Our subject is a largely helical patch on a bacterial phage gp6-like head-tail connector protein, where charged side chains lie among leucines and phenylalanines. An antibody Fv covers this surface with loops from both chains. All the structures here are models, and every verdict on binding is predicted from the modeled interface rather than measured.

Here is the target: MAEKVEKTADEILLEDILNELDITFADEGIKKKIKDIMQQGRGRLEELKGGEIDFAKEMTARTLLFSFCRYGRSNAIEQFEHDFSSQLTFFALNAAVSNMPKGEAADESKV

And here is the starting antibody: VH: QVQLVQSGAEVKKPGASVKVSCKAFGYTFTGLSIHWVRQAPGQGLEWVGWIYIKSGATNYAQKFQGRVTMTRDTSISTAYMELSRLRSDDTAVYYCARRHENGLGFAIWGQGTMVTVSS VL: DIQMTQSPSSVSASVGDRVTIACRASESNPLSFNWYQQRPGKAPQLLIYAVSSLASGVPSRFSGSGSGTDFTLTINSLQPEDFATYYCQQQGFFSFTFGGGTKLEIK

Predicted structure:
Amino acid sequence: MAEKVEKTADEILLEDILNELDITFADEGIKKKIKDIMQQGRGRLEELKGGEIDFAKEMTARTLLFSFCRYGRSNAIEQFEHDFSSQLTFFALNAAVSNMPKGEAADESKV
Amino acid sequence: QVQLVQSGAEVKKPGASVKVSCKAFGYTFTGLSIHWVRQAPGQGLEWVGWIYIKSGATNYAQKFQGRVTMTRDTSISTAYMELSRLRSDDTAVYYCARRHENGLGFAIWGQGTMVTVSS
Amino acid sequence: DIQMTQSPSSVSASVGDRVTIACRASESNPLSFNWYQQRPGKAPQLLIYAVSSLASGVPSRFSGSGSGTDFTLTINSLQPEDFATYYCQQQGFFSFTFGGGTKLEIK
Repeated sequence: MAEKVEKTADEILLEDILNELDITFADEGIKKKIKDIMQQGRGRLEELKGGEIDFAKEMTARTLLFSFCRYGRSNAIEQFEHDFSSQLTFFALNAAVSNMPKGEAADESKV
Repeated sequence: QVQLVQSGAEVKKPGASVKVSCKAFGYTFTGLSIHWVRQAPGQGLEWVGWIYIKSGATNYAQKFQGRVTMTRDTSISTAYMELSRLRSDDTAVYYCARRHENGLGFAIWGQGTMVTVSS
Repeated sequence: DIQMTQSPSSVSASVGDRVTIACRASESNPLSFNWYQQRPGKAPQLLIYAVSSLASGVPSRFSGSGSGTDFTLTINSLQPEDFATYYCQQQGFFSFTFGGGTKLEIK
């Protein structure tokens, strides 16, 4: 019985992003560029959240990552921050509230 | 309690590299990013970059791109910043700082590491 | 790139005075606008985050305000321990820009 090699979550995510960007056939250089942008956006979103993100399930984070990759492809990452500032702020605040123990959401004394 | 403790002062010659360590205490090291900020004598604060400890993902200020590398060793709760091809204008105190758990602001700072670059 | 203009660069004041420090960002809508205090020979300490929220242990004589691109730190009734350098910071998704600093000196 031959062993199956499953695609990783990151490989699936990259394929989904390439499809969203209408990149149907690309050389390895283009794929690597988009992969690097994807990893940059993922890293910052997870850092902002303070934990791992399952981009197959967390639709707000997924939308932000896909938009980040669209802007990054166009060398417009600074414009992404402007255009999505409200959504990024909401994402960060939701993560902060979700990670806090009960009764401490506004208490800054815990560092 | 929660604190960041940095390695001691370094004196280097131009062209050398320096690696500063930042050991974390009193919180789950992998859960939060570490930022690096420097301050030249008599000058203001300058952001160098961050590392998200869990993934190892990094982001560097453009000025340092290609000269700085941030790493971590989770087994000893320590972050590192290495700056290569040192110049005299890299003389500064280098701070590590951890972002607040709510993500807003740099809540915990190390004591700083003086790096002096002189011929 | 986000530019931060902090003013004044220094201010001389007496214990009991009220001091206002200003920062202007070149672009609006940061994730957080923060203020730090740095006493001589010490690391910076977070004073204010999210424009107006006091960090843990910060006295109520400190207040922050602002919106858009214009932000202020106000210190009411200065105390001897308040003579320090103050930095604003705009915290964005990819930018973490500090202002140039304001040195608050005793008159």

Numbering runs sequentially along each chain. Antibody residues and substitutions carry the label VH or VL, and unlabeled residues belong to the target. We compare each variant with the baseline, the best design up to that point.

## Variant 1: VL 31 and 94

We begin with VL L31I/F94L. VL L31 rests against L48, L88 and T89, while VL F94 touches Q40, R44, F68 and I77. The variant's predicted association with the target is strongly favored over the start, and it becomes the baseline.

VL I31 keeps only L88, and VL L94 lets go of I77 but retains a backbone hydrogen bond to E81. New hydrogen bonds join VL S95 to E81 and the VL P30 backbone to T89. The loops may be seating better, though we cannot credit either substitution alone.

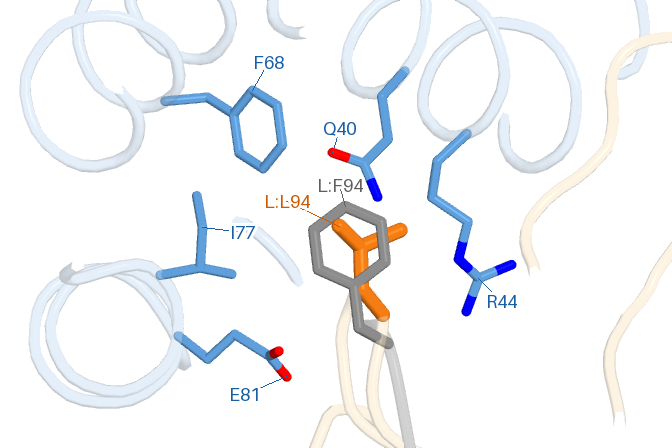
VL F94L, with the old side chain in gray, the new one in orange, and target residues Q40, R44, F68, I77 and E81 in blue. Throughout, dashed lines are the polar contacts of just the one model drawn; the text follows the consensus of the predictions, so the two can differ.

## Variant 2: VH 33, VL 28 and 29

Next comes VH S33H with VL S28Q/N29R. VH S33 hydrogen-bonds to E47, VL S28 grazes H82 and S85, and VL N29 touches E81. Relative to the baseline, predicted binding deteriorates.

The antibody shifts. VH H33 bonds to the G43 backbone and VL R29 meets H82, but VH Y52 and VH N59 lose hydrogen bonds to G51 and Q40. Those losses may outweigh the gains.

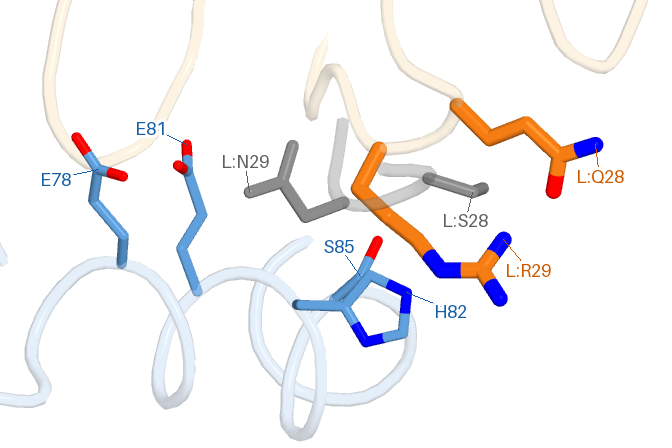
VL S28Q/N29R beside target E78, E81, H82 and S85.

## Variant 3: VL 31, 93 and 95

Now consider VL I31L/F93E/S95R. VL I31 touches L88, VL S95 bonds to E81, and VL F93 nestles among G41, R44, L45, L48, F68, F80, E81 and L88. The computed binding call is a large loss.

No reliable bound arrangement emerges. Putting glutamate into a mostly hydrophobic pocket, beside acidic E81, is a plausible cause, although the other substitutions may contribute.

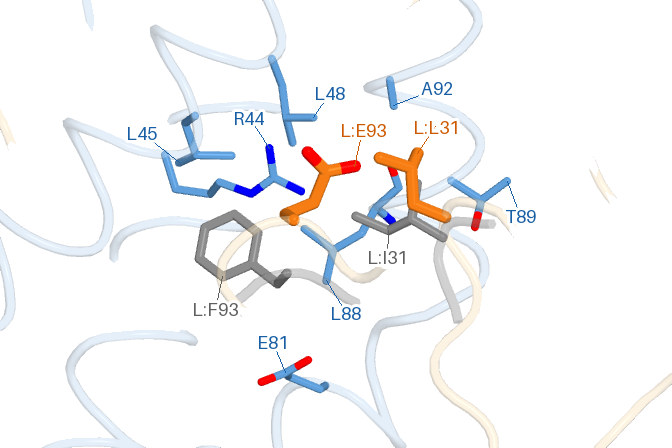
VL I31L/F93E laid onto the earlier pose, near target R44, L45, L48, E81 and L88.

## Variant 4: VH 52 and 59

VH Y52P/N59S changes the second heavy-chain loop. VH Y52 lies against E46, E47 and G50 and bonds to the G50 and G51 backbones, while VH N59 bonds to Q40. Against the baseline, the prediction is a tie.

In a shifted pose, VH P52 touches G43 and VH S59 bonds to R44. VH K54 gains a salt bridge to E52 as VH R99 loses its own to E47, so the changes may cancel. A tie leaves the baseline in place.

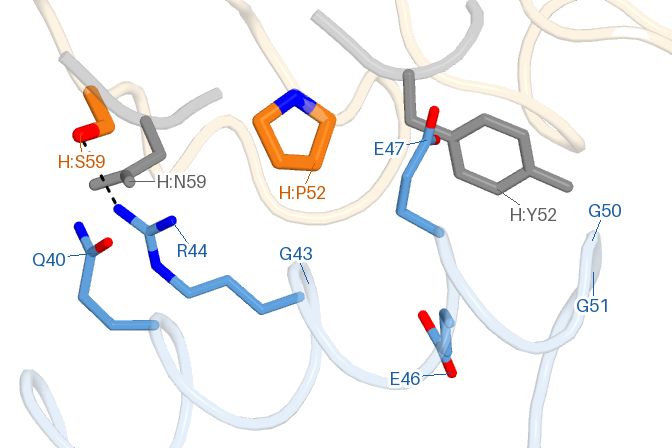
VH Y52P/N59S with target Q40, G43, R44, E46, E47, G50 and G51.

## Variant 5: VH 50, VL 96

VH W50S with VL F96Y alters two rings that lean on R44. The tryptophan also touches E47. As a result of this pair, predicted affinity decreases sharply.

VH S50 only brushes E47, VL Y96 hydrogen-bonds to it, and the pose moves, taking VL L94 off F68. Losing the packing around R44 from both chains at once may be what costs so much.

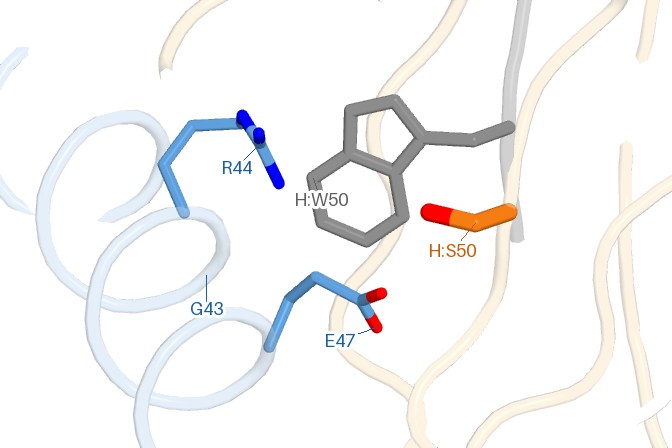
VH W50S beside target G43, R44 and E47.

## Variant 6: VH 104, VL 93 and 96

Here we have VH L104F with VL F93E/F96W. VH L104 skims L93, VL F93 fills its pocket, and VL F96 touches R44. The modeled association is heavily disfavored relative to the baseline.

There is no trustworthy pose to inspect. VL F93E is the substitution shared with variant 3, which strengthens our suspicion that the pocket rejects a negative charge.

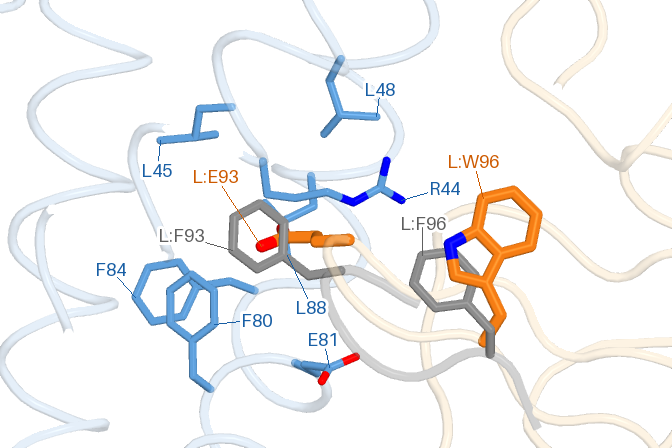
VL F93E/F96W laid onto the earlier pose, among target R44, L45, L48, F80, E81 and L88.

## Variant 7: VH 99 to 101

VH R99M/H100L/E101R rewrites part of the third heavy-chain loop. VH R99 forms a salt bridge with E47, and the other two make no lasting contact. Predicted binding improves, and this becomes the baseline.

The pose shifts, with VH M99 lying against E47 while VH H35 and VH W50 supply hydrogen bonds to it. VH L100 grazes D107 and E108, and VH R101 makes a backbone bond with G50 and a salt bridge with E108. A positive charge plausibly suits that acidic stretch, but the gain belongs to all three together.

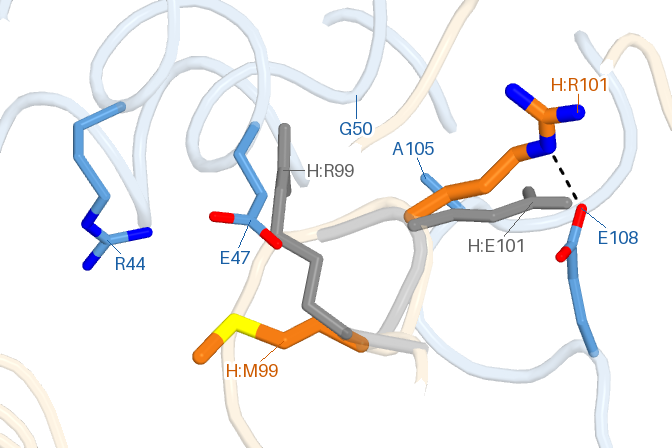
VH R99M/E101R, with the old binder laid onto the new pose, near target R44, E47, G50 and E108.

## Variant 8: VH 33 and 102

VH S33L/N102R replaces two lightly engaged residues: VH S33 now just brushes G43 and E47, and VH N102 skims E47, L48, A92 and A96. The predicted call is a gain, and we carry both forward.

VH L33 packs against G43, R44 and E47, and VH R102 against A96. Longer side chains may fill gaps well enough to offset the hydrogen bonds that VH W50 and VH R101 give up.

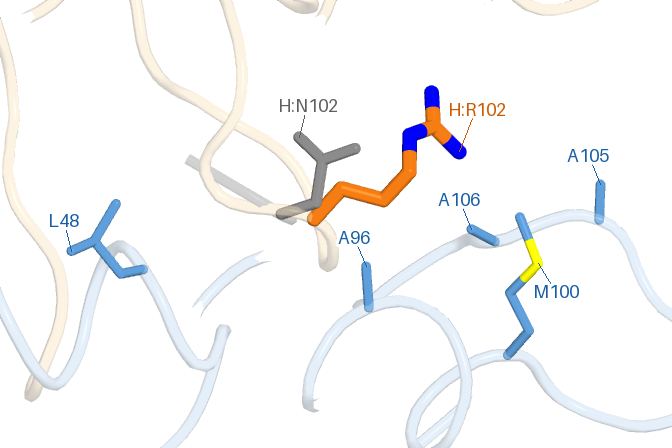
VH N102R with target L48, A96, M100, A105 and A106.

## Variant 9: VH 33, VL 31 and 93

Take VH L33H with VL I31Y/F93D. VH L33 covers G43, R44 and E47, VL I31 now contacts L48, L88 and T89, and VL F93 occupies the pocket. In predicted binding, the advantage goes to the baseline by a wide margin.

The model finds no convincing placement. Once again an acid replaces VL F93, and burying it is probably costly, though that change never comes alone.

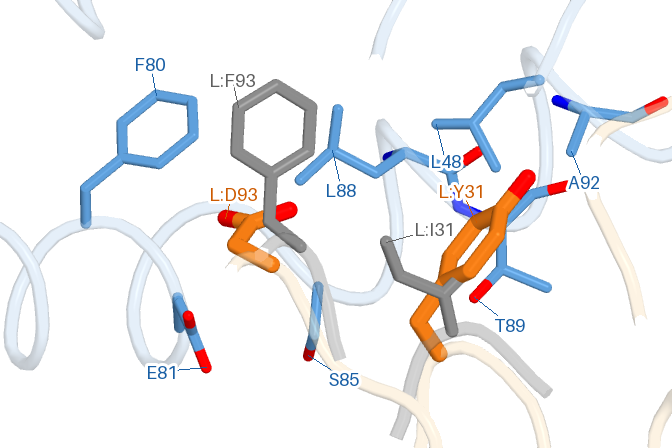
VL I31Y/F93D laid onto the earlier pose, near target L48, F80, E81, L88 and T89.

## Variant 10: VH 103, VL 94

VH G103K with VL L94K introduces two lysines. VH G103 scarcely reaches E47 and L48, while VL L94 touches F68 and I77 and bonds to E81 through its backbone. With these substitutions, expected affinity holds.

VH K103 finds no steady partner. VL K94 keeps the leucine's contacts and adds a hydrogen bond to Q40, so lysine's hydrocarbon stem can apparently stand in here.

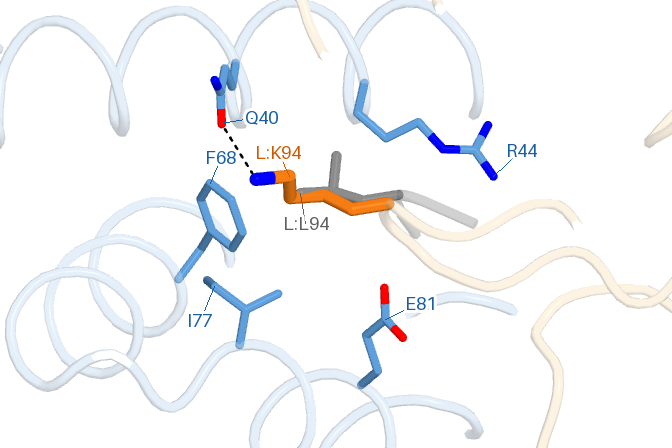
VL L94K among target Q40, R44, F68, I77 and E81.

## Variant 11: VH 33 and 103, VL 30

In VH L33A/G103V with VL P30S, we replace the leucine on G43, R44 and E47, the glycine near E47 and L48, and a proline grazing S85 and T89. Predicted association is on par with the baseline.

VH A33 keeps only E47, VH V103 has no stable contact, and the VL S30 backbone bonds to T89. VH W50 picks up G43 and E47, perhaps compensating for the smaller alanine.

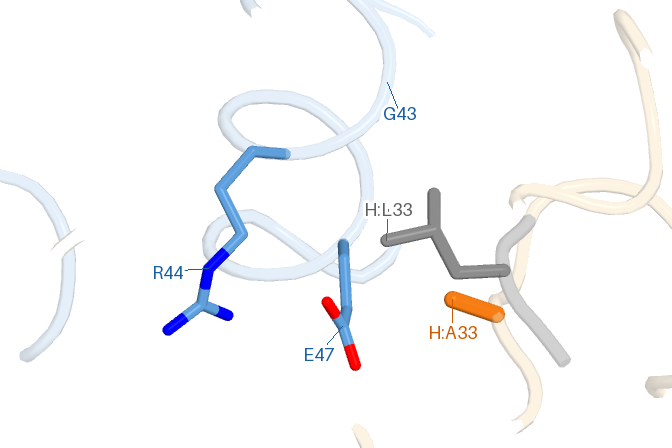
VH L33A facing target G43, R44 and E47.

## Variant 12: VH 102, VL 31

Next is VH R102L with VL I31L. VH R102 touches A96, and VL I31 contacts L48, L88 and, through its backbone, T89. Computed binding persists essentially unchanged.

The leucines preserve the packing, although the bond to T89 and that from VL S95 to E81 disappear. This suggests that the contact with A96 needs no positive charge.

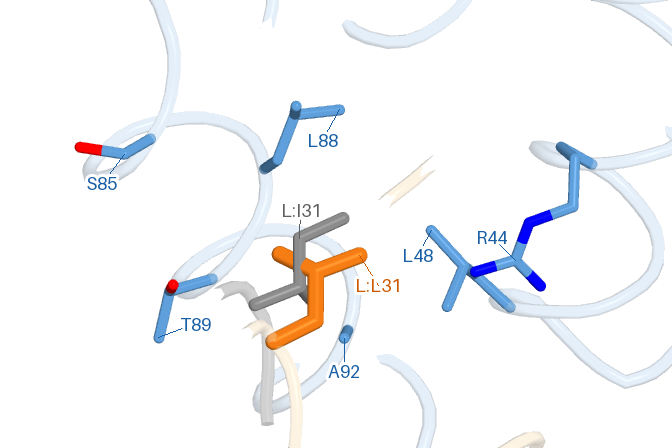
VL I31L with target R44, L48, S85, L88, T89 and A92.

## Variant 13: VH 31 and 99

VH G31L/M99V replaces a glycine that brushes E46 and the methionine resting on E47. The modeled binding call is no real change.

VH L31 reaches E52, and VH V99 still touches E47. At R44, VL Q91 gains contact as VH W50 loses it. A smaller nonpolar residue seems adequate at VH 99.

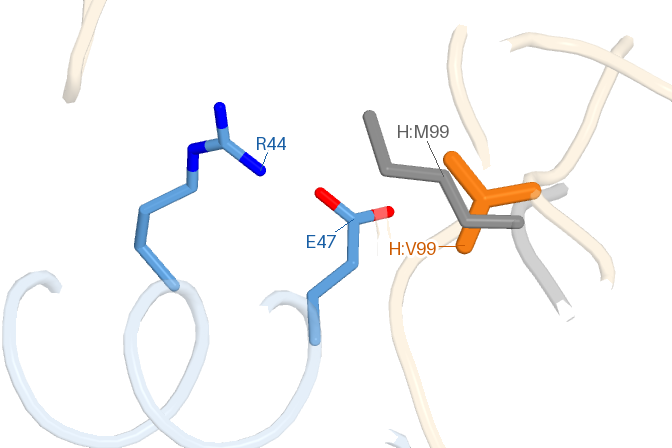
VH M99V beside target R44 and E47.

## Variant 14: VH 33 and 52

Now we turn to VH L33R/Y52N. VH L33 lies on G43, R44 and E47. In this baseline, VH Y52 bonds to R42 and E46 and rests against R42 and G43. The predicted advantage lies heavily with the baseline.

VH R33 keeps the packing and even forms a salt bridge with E47. But VH N52 hardly reaches G43, and VH A57 and VH T58 release Q39 and Q40. The new charge pair probably cannot repay that loop's loosened grip.

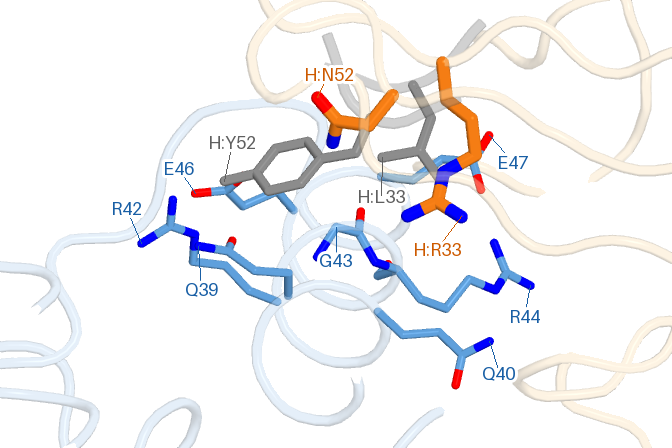
VH L33R/Y52N along target Q39, Q40, R42, G43, R44, E46 and E47.

## Variant 15: VH 50 and 55, VL 29

Consider VH W50N/S55Q with VL N29R. VH W50 touches Q40 and R44, VH S55 bonds to Q39, and VL N29 skims E81, H82 and S85. After these substitutions, predicted affinity holds.

VH N50 has no steady contact, VH Q55 rests on Q39, and VL R29 stays peripheral. VH A57 and VH N59 move against Q40, possibly compensating. So the tryptophan looks dispensable in this setting, where, unlike in variant 5, VL F96 remains.

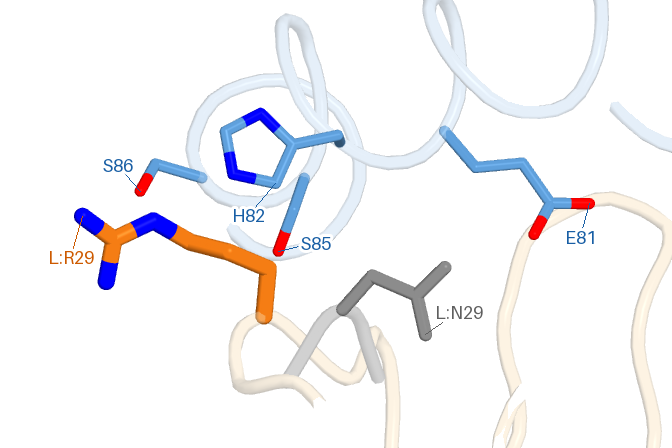
VL N29R near target E81, H82, S85 and S86.

## Variant 16: VH 50 and 52

VH W50E/Y52Q replaces the tryptophan on Q40 and R44 and the tyrosine on R42, G43 and E46. This variant's computed association is disfavored relative to the baseline.

VH E50 sits close to the like charge of E47, and VH H35 loses its packing there. VH Q52 touches G43 and bonds to the Q39 backbone. Repulsion and the missing tyrosine bonds may both contribute.

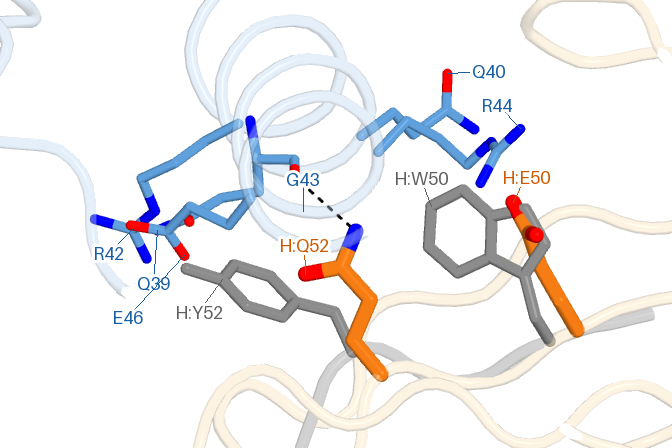
VH W50E/Y52Q with target Q39, Q40, R42, G43, R44 and E46.

## Variant 17: VH 100, VL 29

VH L100I with VL N29I takes us to the rim, where VH L100 grazes G50 and E108, and VL N29 brushes E81, H82 and S85. Predicted binding stays about the same.

VH I100 settles against E108 and VL I29 against H82. Nonpolar contact with these polar edge residues probably offers little.

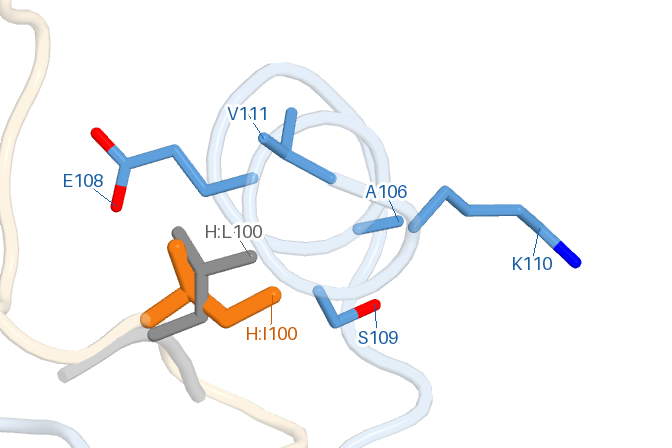
VH L100I near target A106, E108, S109, K110 and V111.

## Variant 18: VL 30 and 96

VL P30V/F96M replaces the proline skimming S85 and T89 and the ring against R44. The predicted call is no appreciable change.

The VL V30 backbone bonds to T89, while VL M96 only grazes R44 and VH W50 loses it too. The contacts do not explain the tie, and they warn us that reduced R44 packing cannot be the whole story of variant 5.

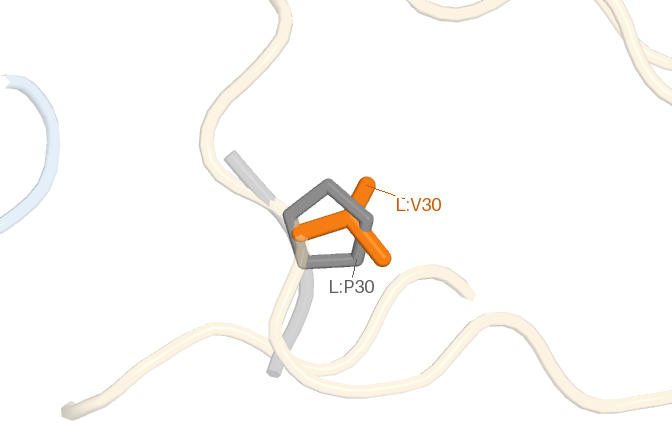
VL P30V, with no target residue close enough to be drawn.

## The resulting design

The best design overall is variant 8, which carries VH S33L/R99M/H100L/E101R/N102R and VL L31I/F94L and is predicted to bind far better than the start, with a confidently modeled interface.

Its sequence is: VH: QVQLVQSGAEVKKPGASVKVSCKAFGYTFTGLLIHWVRQAPGQGLEWVGWIYIKSGATNYAQKFQGRVTMTRDTSISTAYMELSRLRSDDTAVYYCARMLRRGLGFAIWGQGTMVTVSS VL: DIQMTQSPSSVSASVGDRVTIACRASESNPISFNWYQQRPGKAPQLLIYAVSSLASGVPSRFSGSGSGTDFTLTINSLQPEDFATYYCQQQGFLSFTFGGGTKLEIK

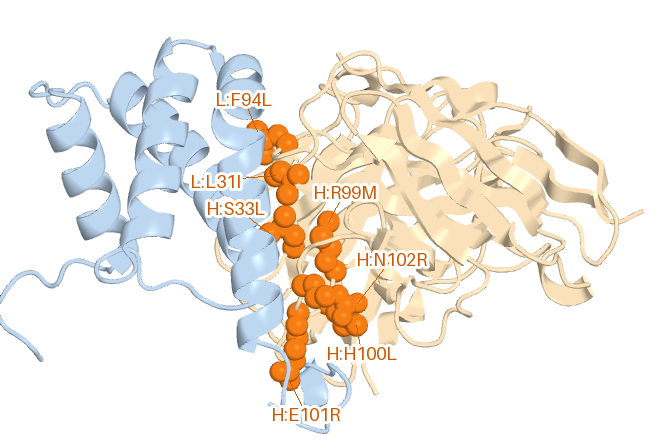
The whole final complex, with the target in pale blue, the binder in pale orange, and side chains that differ from the start as orange spheres.

So what does this target want? The predictions favor phenylalanine at VL 93, in the pocket lined by L45, L48, F68, F80 and L88. Around it they favor an aliphatic residue at VL 31 and, at VL 94, leucine or lysine against F68 and I77, with a backbone bond to E81.

Along the helix from Q39 to E47, they favor nonpolar residues at VH 33 and VH 99, with VH H35 bonding to E47. In the final pose, tyrosine at VH 52 serves R42 and E46, although an earlier baseline tolerates proline there. Arginine at VH 101 and arginine or leucine at VH 102 also belong to the favored combinations, while rim positions such as VL 29, VL 30 and VH 103 appear permissive.

Above all, the predictions argue against an acid at VL 93. They also disfavor combinations that put glutamate at VH 50, put histidine or arginine at VH 33, or pair VH W50S with VL F96Y. Because every variant combines substitutions, these preferences remain inferences, and the best supported is to keep the hydrophobic pocket filled.